# Editing a minibinder against GDP-mannose pyrophosphatase

A lone arginine stands among the glutamates of this site on GDP-mannose pyrophosphatase from Rhodospirillales. It belongs to a helix that also presents alanines and a leucine, flanked by acidic loops. The binder is a helical miniprotein of 84 residues.

Target: MPSDDPLRDRDLPPPPGGWETLARREVMKEPYLHISAETVRTGQGKVLDTWWILHFPDWVMVVPVTEAGELVLLRQWRQGVRAVSLEVPGGTLEEGETDPLATGARELLEETGYEAAELRSLGFLWPDPSRNANRCHMVLALGCRKVAEPVLEPGESIESFTVPMAEAKAMLLRGDMMSTVQATTLMRGLAELGEL

Starting binder: GKKEIYQVFEKMAQRGLYAALYAALKVYHKYKSGELKGMSEEEIVEDYRREFDEHVTDPKEREEAKGLAEEFIEAFRKFIREQR

The two are predicted to dock like this:
């Protein structure tokens, strides 16, 4: 819809008209993998036989700031790139969850053992809007205290740690975070805190 | 199931009742970790009431959260029964 256009307030020529879905079929629907294929008519009128759409639940990512003013970050194994990734805590909205603040609070406690005194939305972005419909919701968690040990799922190889704010900023700026959405989330959190 | 529990978490978060939210989350977390293993349903509910009292110290938040605390207890009892 027009309200989601990030450039709508700039004086730019209008884009070609929206695409039309002529047909849609389910190609794969498995746990953790849901793919459909669409036959589409583009804004220029060309019919493309197969346009792949990947369906994921929405994501939530949390920038947790401790009472001491440090950030809680994670090291997590990511099988897709076969490497340890520097990340913020987070996860997906499960069936029945619609509020990113509540989901963020839950994921923060589960993955790190921290609870927050206050939660603020940092908005959302689409991770890959050309083929993915899901959003990544971003949350700032303030006044965090560790109150439990993490409870990790079998597929989670996660280690949490704290770093000073200045170190987190340096990690961000030199490119230590391999994921665009992880880096963007940390960037928004630091900006909200006045640290960028 | 856990959907009902998550819905109560959402109501608490939407109303800014963060201490109440984390009291509920902490008991749910304890249950998942096995820390409450061997406790009766009533003992688990009393653990939640203790967590609520410890977390929710602001009288205004305590009064605003009372109804949602009862909703959490009902949802959590149902969830526990579904797991056993």
């Amino acid at each position: 819809m027009p309200s989601d256009d990030p450039l709508r307030d700039r004086d730019l020529p209008p884009p070609p008209g929206g695409w039309e879905t002529l047909a849609r079929r389910e190609v794969m629907k498995e746990p953790y993998l849901h793919i459909s294929a669409e036959t589409v008519r583009t804004g220029q009128g060309k019919v493309l036989d197969t346009w792949w759409i990947l369906h994921f639940p929405d994501w939530v990512m949390v920038v947790p700031v401790t009472e001491a003013g440090e950030l809680v970050l994670l090291r997590q194994w990511r099988q897709g790139v076969r490497a340890v990734s520097l990340e913020v805590p987070g996860g997906t909205l499960e069936e029945g969850e619609t509020d990113p603040l509540a989901t963020g609070a839950r994921e923060l406690l589960e993955e790190t053992g921290y609870e927050a005194a206050e939660l603020r939305s940092l908005g959302f972005l689409w991770p890959d809007p050309s083929r993915n419909a899901n959003r990544c919701h971003m949350v700032l968690a303030l006044g965090c205290r560790k109150v439990a040990e993490p409870v990790l799922e079998p597929g989670e190889s996660i280690e949490s740690f704290t770093v000073p704010m200045a170190e987190a900023k340096a990690m961000l700026l030199r490119g230590d975070m391999m994921s665009t959405v992880q880096a963007t989330t940390l960037m928004r959190g630091l900006a909200e805190l006045g640290e960028l | 199931g856990k959907k009902e529990i998550y819905q109560v978490f959402e109501k608490m978060a939407q109303r800014g009742l963060y201490a109440a939210l984390y009291a509920a989350l902490k008991v749910y977390h304890k249950y998942k970790s096995g820390e409450l293993k061997g406790m009766s349903e009533e003992e688990i509910v009393e653990d939640y009431r203790r967590e609520f009292d410890e977390h929710v110290t602001d009288p205004k938040e305590r009064e605003e959260a009372k109804g949602l605390a009862e909703e959490f207890i009902e949802a959590f009892r149902k969830f526990i029964r579904e797991q056993r």

Every structure and every effect on binding described here is computed, not measured. All edits are to the binder, and each round builds on the current lead, initially the starting design.

## Round 1: Gln14 to Asn

Shortening Gln14 to Asn in helix 1 is computed to be unfavorable. Either amide only grazes target Asp99, so the local contacts explain little. Nearby, binder Glu10 loses its packing on target Glu97 and its hydrogen bond to the Thr98 backbone. Gln14 stays.

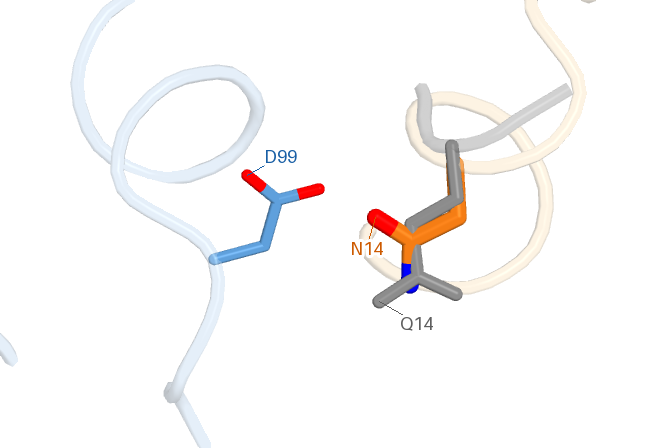
Gln14 to Asn near target Asp99, with the old side chain gray, the new one orange and target residues blue. Dashes in these pictures mark polar contacts in a single prediction; the discussion ignores those that don't recur across predictions.

## Round 2: Phe9 to Met

With Met replacing Phe9 in helix 1, the modelled interaction is essentially unchanged. Both hydrophobic side chains merely brush target Ala102, suggesting that the ring contributes little in this pose. The current lead keeps Phe9.

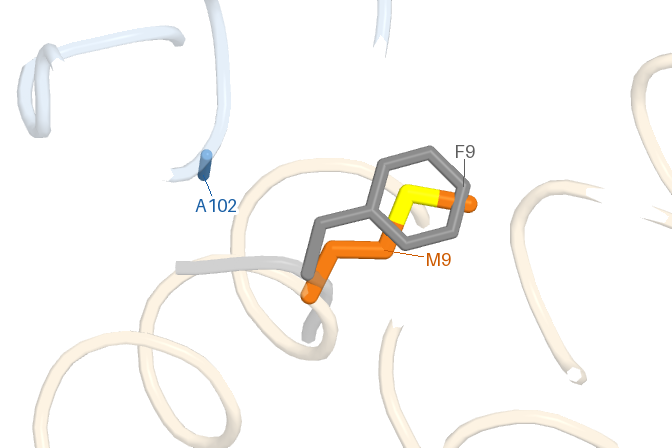
Phe9 to Met beside target Ala102.

## Round 3: Tyr6 to Asn

Changing Tyr6 to Asn in helix 1 makes the modelled interaction weaker. The tyrosine hydrogen-bonds to target Glu94 and lies against Glu94, Glu97 and Arg106. Asparagine bonds to the target's Glu95 backbone and, of the old partners, keeps only Glu97. It is probably too short to span loop and helix, and Tyr6 is retained.

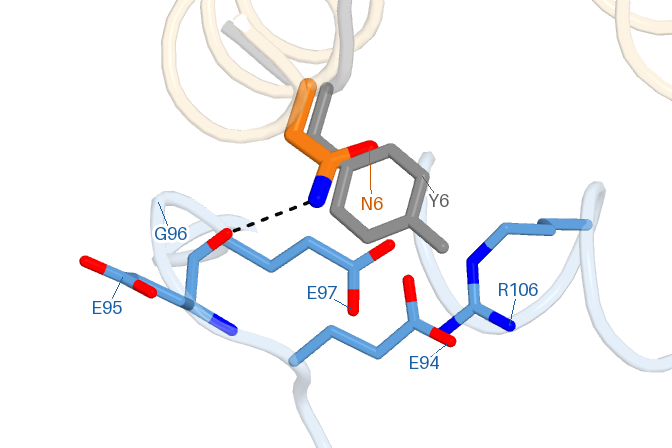
Tyr6 to Asn with target Glu94 through Glu97 and Arg106.

## Round 4: His29 to Val

His29 to Val, in helix 2, is computed to be favorable. Histidine rests on target Leu109, Pro150 and Val151 and hydrogen-bonds to the Glu149 backbone. Valine gives up that bond and Pro150, settling against Leu109, Glu110 and Val151.

Binder Tyr22 now reaches target Leu109, and binder Lys26 forms a salt bridge with target Glu115, although binder Lys3 loses its bridge to Glu95. Removing the ring may let helix 2 sit better. This variant becomes the current lead.

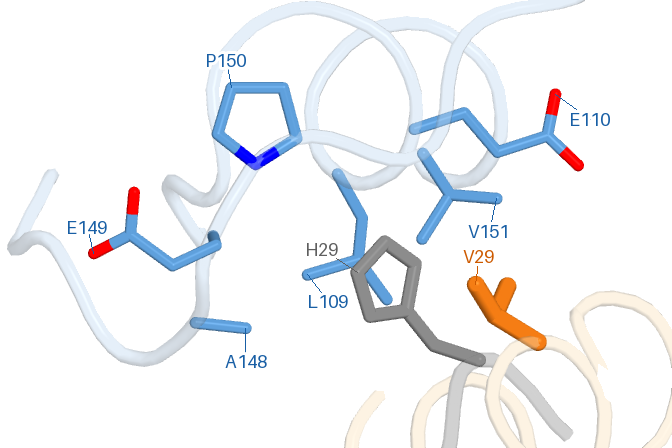
His29 to Val among target Leu109, Glu110, Glu149, Pro150 and Val151.

## Round 5: Ala13 to Gly and Lys26 to Met

When Ala13 becomes Gly and Lys26 becomes Met, the modelled interaction gets much weaker. The binder can no longer be placed reliably, so its new contacts are unknown. Glycine removes the methyl group that met target Ala102 and may loosen helix 1, while methionine cannot keep helix 2's salt bridge to target Glu115. Either could be responsible, and both are dropped.

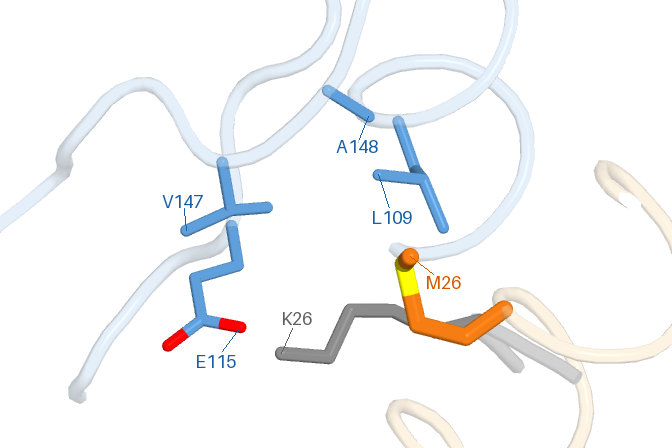
Lys26 to Met, laid onto the earlier pose, near target Leu109, Glu115, Val147 and Ala148.

## Round 6: Leu25 to Met

Replacing Leu25 with Met in helix 2 is computed to be strongly unfavorable. Methionine keeps leucine's contacts with target Ala105 and Arg106 and adds Ala102, while binder Lys26 loses its bridge to Glu115. An unbranched, flexible chain may seat the helix less well, but the contacts hardly account for so large a loss. Leu25 remains.

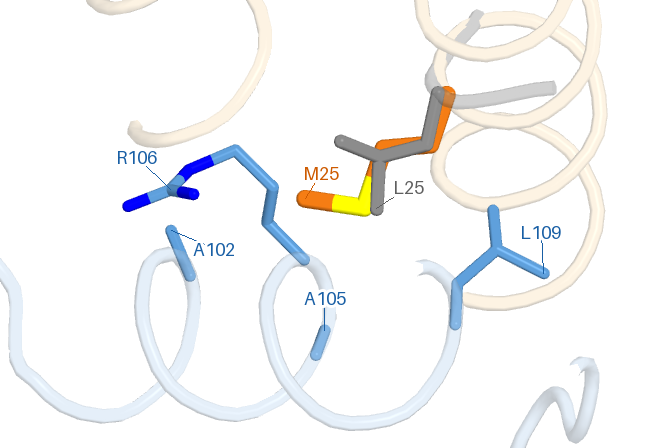
Leu25 to Met against target Ala102, Ala105, Arg106 and Leu109.

## Round 7: Tyr18 to Val and Tyr22 to Ala

The modelled interaction gets weaker with Tyr18 changed to Val and Tyr22 to Ala, both in helix 2. Tyr18 covers target Ala117, Glu118 and Leu119 and hydrogen-bonds to the Leu119 backbone; valine keeps only the packing on Ala117 and Leu119. Tyr22 bonds to the target's Ala105 backbone and touches Ala105, Leu109, Glu115 and Ala116; alanine reaches only Glu115. Lost surface and hydroxyl groups probably matter, though each edit's share is unclear. Neither is kept.

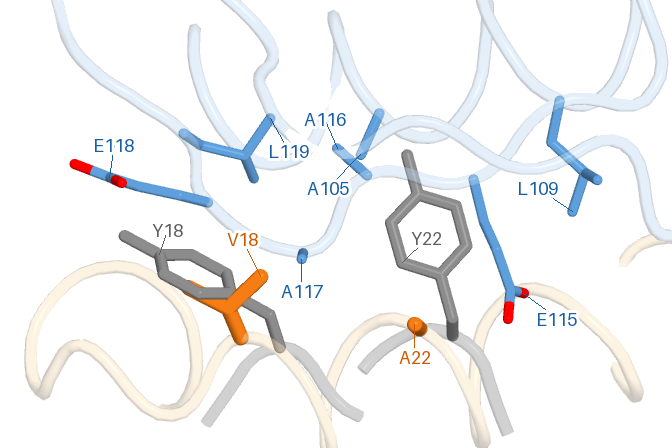
Tyr18 to Val and Tyr22 to Ala facing target Ala105, Leu109 and Glu115 through Leu119.

## Round 8: Gln14 to Lys

Gln14 to Lys is computed to be about neutral. Despite its opposite charge, lysine skims target Asp99 just as glutamine does, forming no salt bridge. Binder Glu10 loses backbone hydrogen bonds to target Thr98 and Asp99 at no evident cost, a caution against blaming such losses in round 1. The current lead stands.

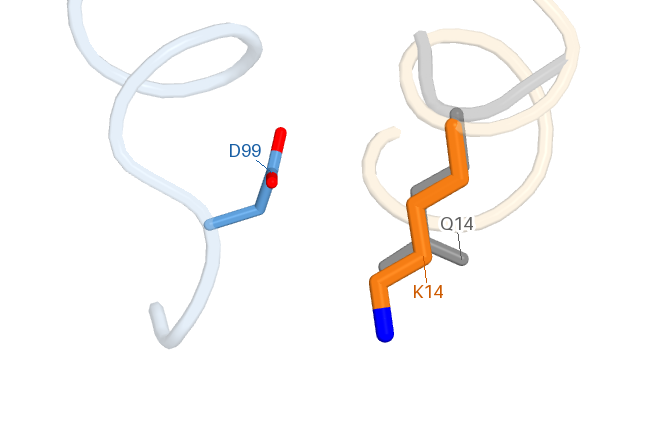
Gln14 to Lys near target Asp99.

## Round 9: Tyr18 to Ile

On its own, Tyr18 to Ile gives a weaker modelled interaction. Like valine, isoleucine touches target Ala117 and Leu119 but misses Glu118 and cannot hydrogen-bond to the Leu119 backbone. A new bond from binder Tyr22 to the target's Ala116 backbone does not compensate. Tyrosine's reach or hydroxyl seems valuable here, and it stays.

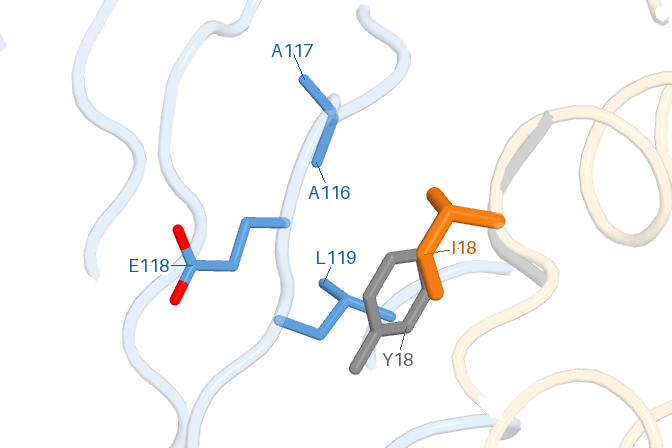
Tyr18 to Ile alongside target Ala116 through Leu119.

## Round 10: Tyr6 to His and Leu21 to Phe

Pairing Tyr6 to His with Leu21 to Phe is computed to be highly unfavorable. No dependable binding arrangement emerges. In the current lead, Tyr6 hydrogen-bonds to target Glu94 and rests on Gly96 and Glu97, while Leu21 in helix 2 lightly touches target Ala105 and Leu119. Histidine may fall short, or phenylalanine may crowd the interface; this round cannot tell. Both edits are discarded.

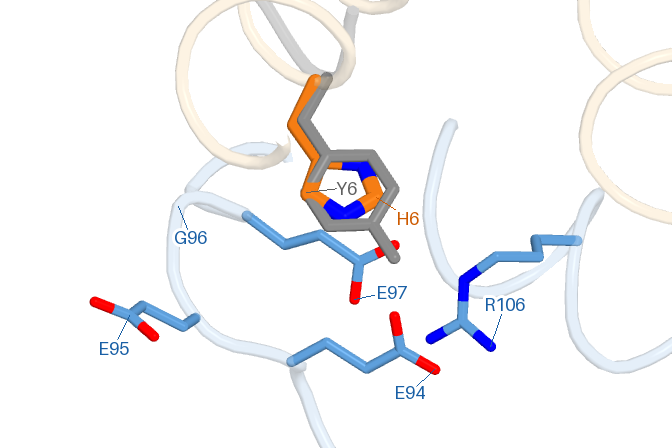
Tyr6 to His with target Glu94 through Glu97 and Arg106.

## Round 11: Ala13 to Val and His55 to Asn

With Ala13 changed to Val and His55 to Asn, the modelled interaction gets stronger. Valine keeps alanine's contact with target Ala102 and extends to Leu101. In helix 3, His55 hydrogen-bonds to target Glu115, whereas asparagine has no consistent partner. Added hydrophobic packing is a plausible cause, but neither edit is tested alone. Both enter the current lead.

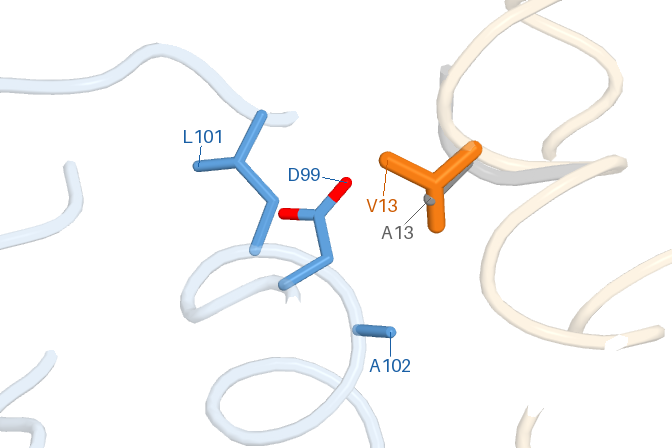
Ala13 to Val near target Asp99, Leu101 and Ala102.

## Round 12: Val29 to Lys

Putting Lys in place of Val29 is computed to be favorable. Lysine leaves target Leu109, keeps Glu110 and Val151, and forms salt bridges with Glu110 and Glu153. Its long, positively tipped chain appears well matched to these acids.

The binder also shifts: Tyr6 regains target Arg106 but loses its hydrogen bond to Glu94, and Val13 leaves Leu101. The gain may therefore reflect the new pose too. Lys29 is carried forward.

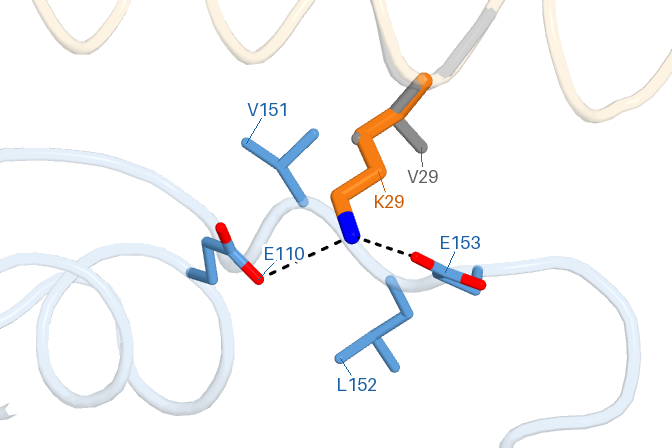
Val29 to Lys, with the old binder laid onto the new pose, beside target Glu110, Val151, Leu152 and Glu153.

## Round 13: Lys3 to Arg

Swapping Lys3 for Arg in helix 1 leaves the modelled interaction about level. Both positive side chains lie against target Glu95 and Gly96 without a salt bridge, so the guanidinium group seems to add nothing. Lys3 is kept.

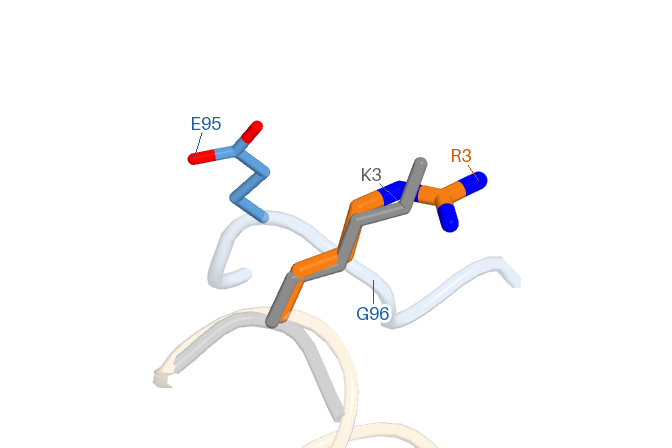
Lys3 to Arg against target Glu95 and Gly96.

## Round 14: Val13 to Glu

Val13 to Glu is computed to be unfavorable. Glutamate keeps target Ala102 and adds Ala105, but brings a negative charge close to target Asp99. Binder Tyr18 also loses its contact with Ala105. Repulsion and a charge on nonpolar surface probably outweigh the extra packing, so Val13 stays.

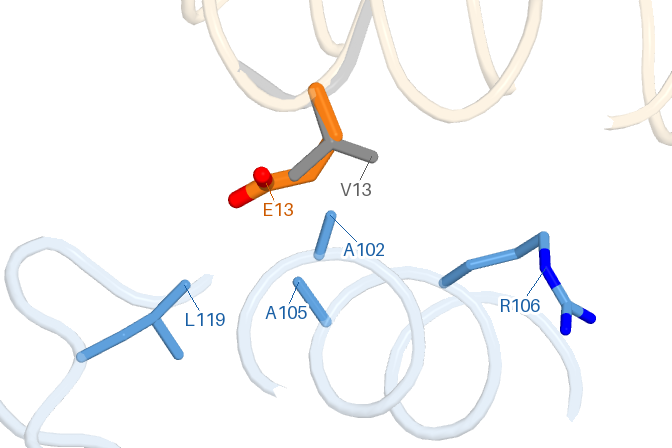
Val13 to Glu with target Ala102, Ala105, Arg106 and Leu119.

## Round 15: Leu25 to Ile

The modelled interaction barely changes when Leu25 becomes Ile. In the shifted pose, leucine meets target Arg106 and Glu110. Isoleucine trades Arg106 for Val151, and binder Lys29 gains a hydrogen bond to the Val151 backbone. A compact, branched chain may be enough here, though methionine was tried in a different pose. The current lead keeps Leu25.

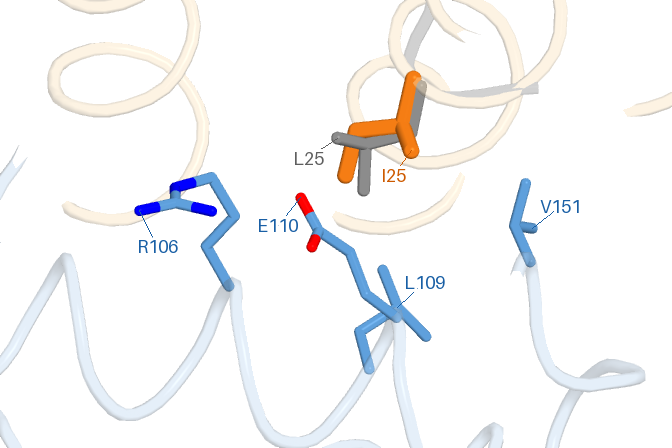
Leu25 to Ile among target Arg106, Leu109, Glu110 and Val151.

## Round 16: Gln14 to Tyr and Lys29 to Phe

Changing Gln14 to Tyr together with Lys29 to Phe makes the modelled interaction far weaker. Gln14 by now hydrogen-bonds to target Asp99, while tyrosine finds no lasting contact. Phenylalanine lies on target Arg106, Leu109 and Glu110, without lysine's salt bridges, and the binder moves again. Losing these polar interactions plausibly hurts, but the edits cannot be separated. Neither is adopted.

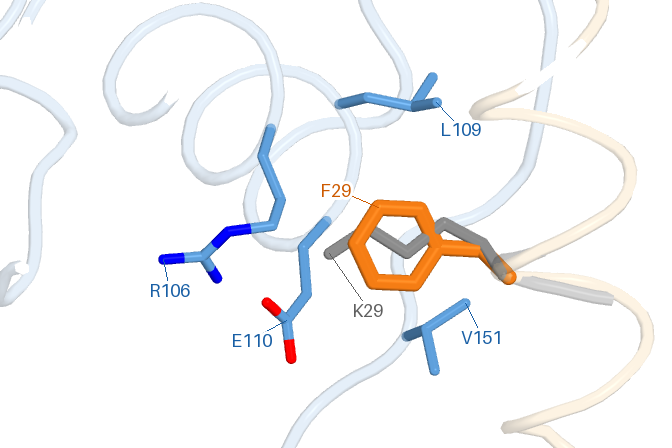
Lys29 to Phe, with the old binder laid onto the new pose, near target Arg106, Leu109, Glu110 and Val151.

## What the predictions favor

The best design overall comes from round 12 and differs from the start by Ala13 to Val, His29 to Lys and His55 to Asn. Its modelled interaction is much stronger, and its interface is predicted with confidence.

Final binder: GKKEIYQVFEKMVQRGLYAALYAALKVYKKYKSGELKGMSEEEIVEDYRREFDENVTDPKEREEAKGLAEEFIEAFRKFIREQR

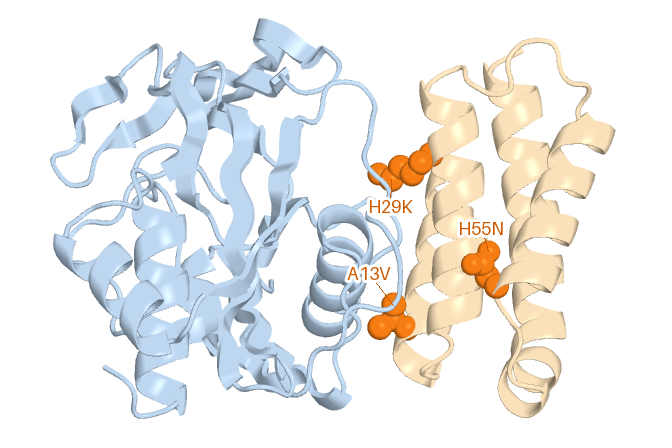
The final complex, with the target pale blue, the binder pale orange and side chains that differ from the start as orange spheres.

On binder helix 1, the predictions favor tyrosine at position 6, spanning target Glu94, Glu97 and Arg106, and a small hydrophobic residue at 13 over target Ala102. Binder Glu10, never edited, hydrogen-bonds to the target's Thr98 and Asp99 backbone, while Gln14 meets Asp99.

On helix 2, they favor tyrosine at 18, now against target Ala105 and Glu115, and leucine or isoleucine at 25. Binder Tyr22, never edited alone, covers target Leu109, Ala148 and Val151. Position 29 does best with lysine, between target Glu110 and Glu153.

The predictions argue against asparagine at 6 or 14, glutamate at 13, an aliphatic replacement at 18 and methionine at 25. Overall, they favor tyrosines and compact hydrophobic side chains around the target's helix, with positive charge where it can reach the flanking glutamates.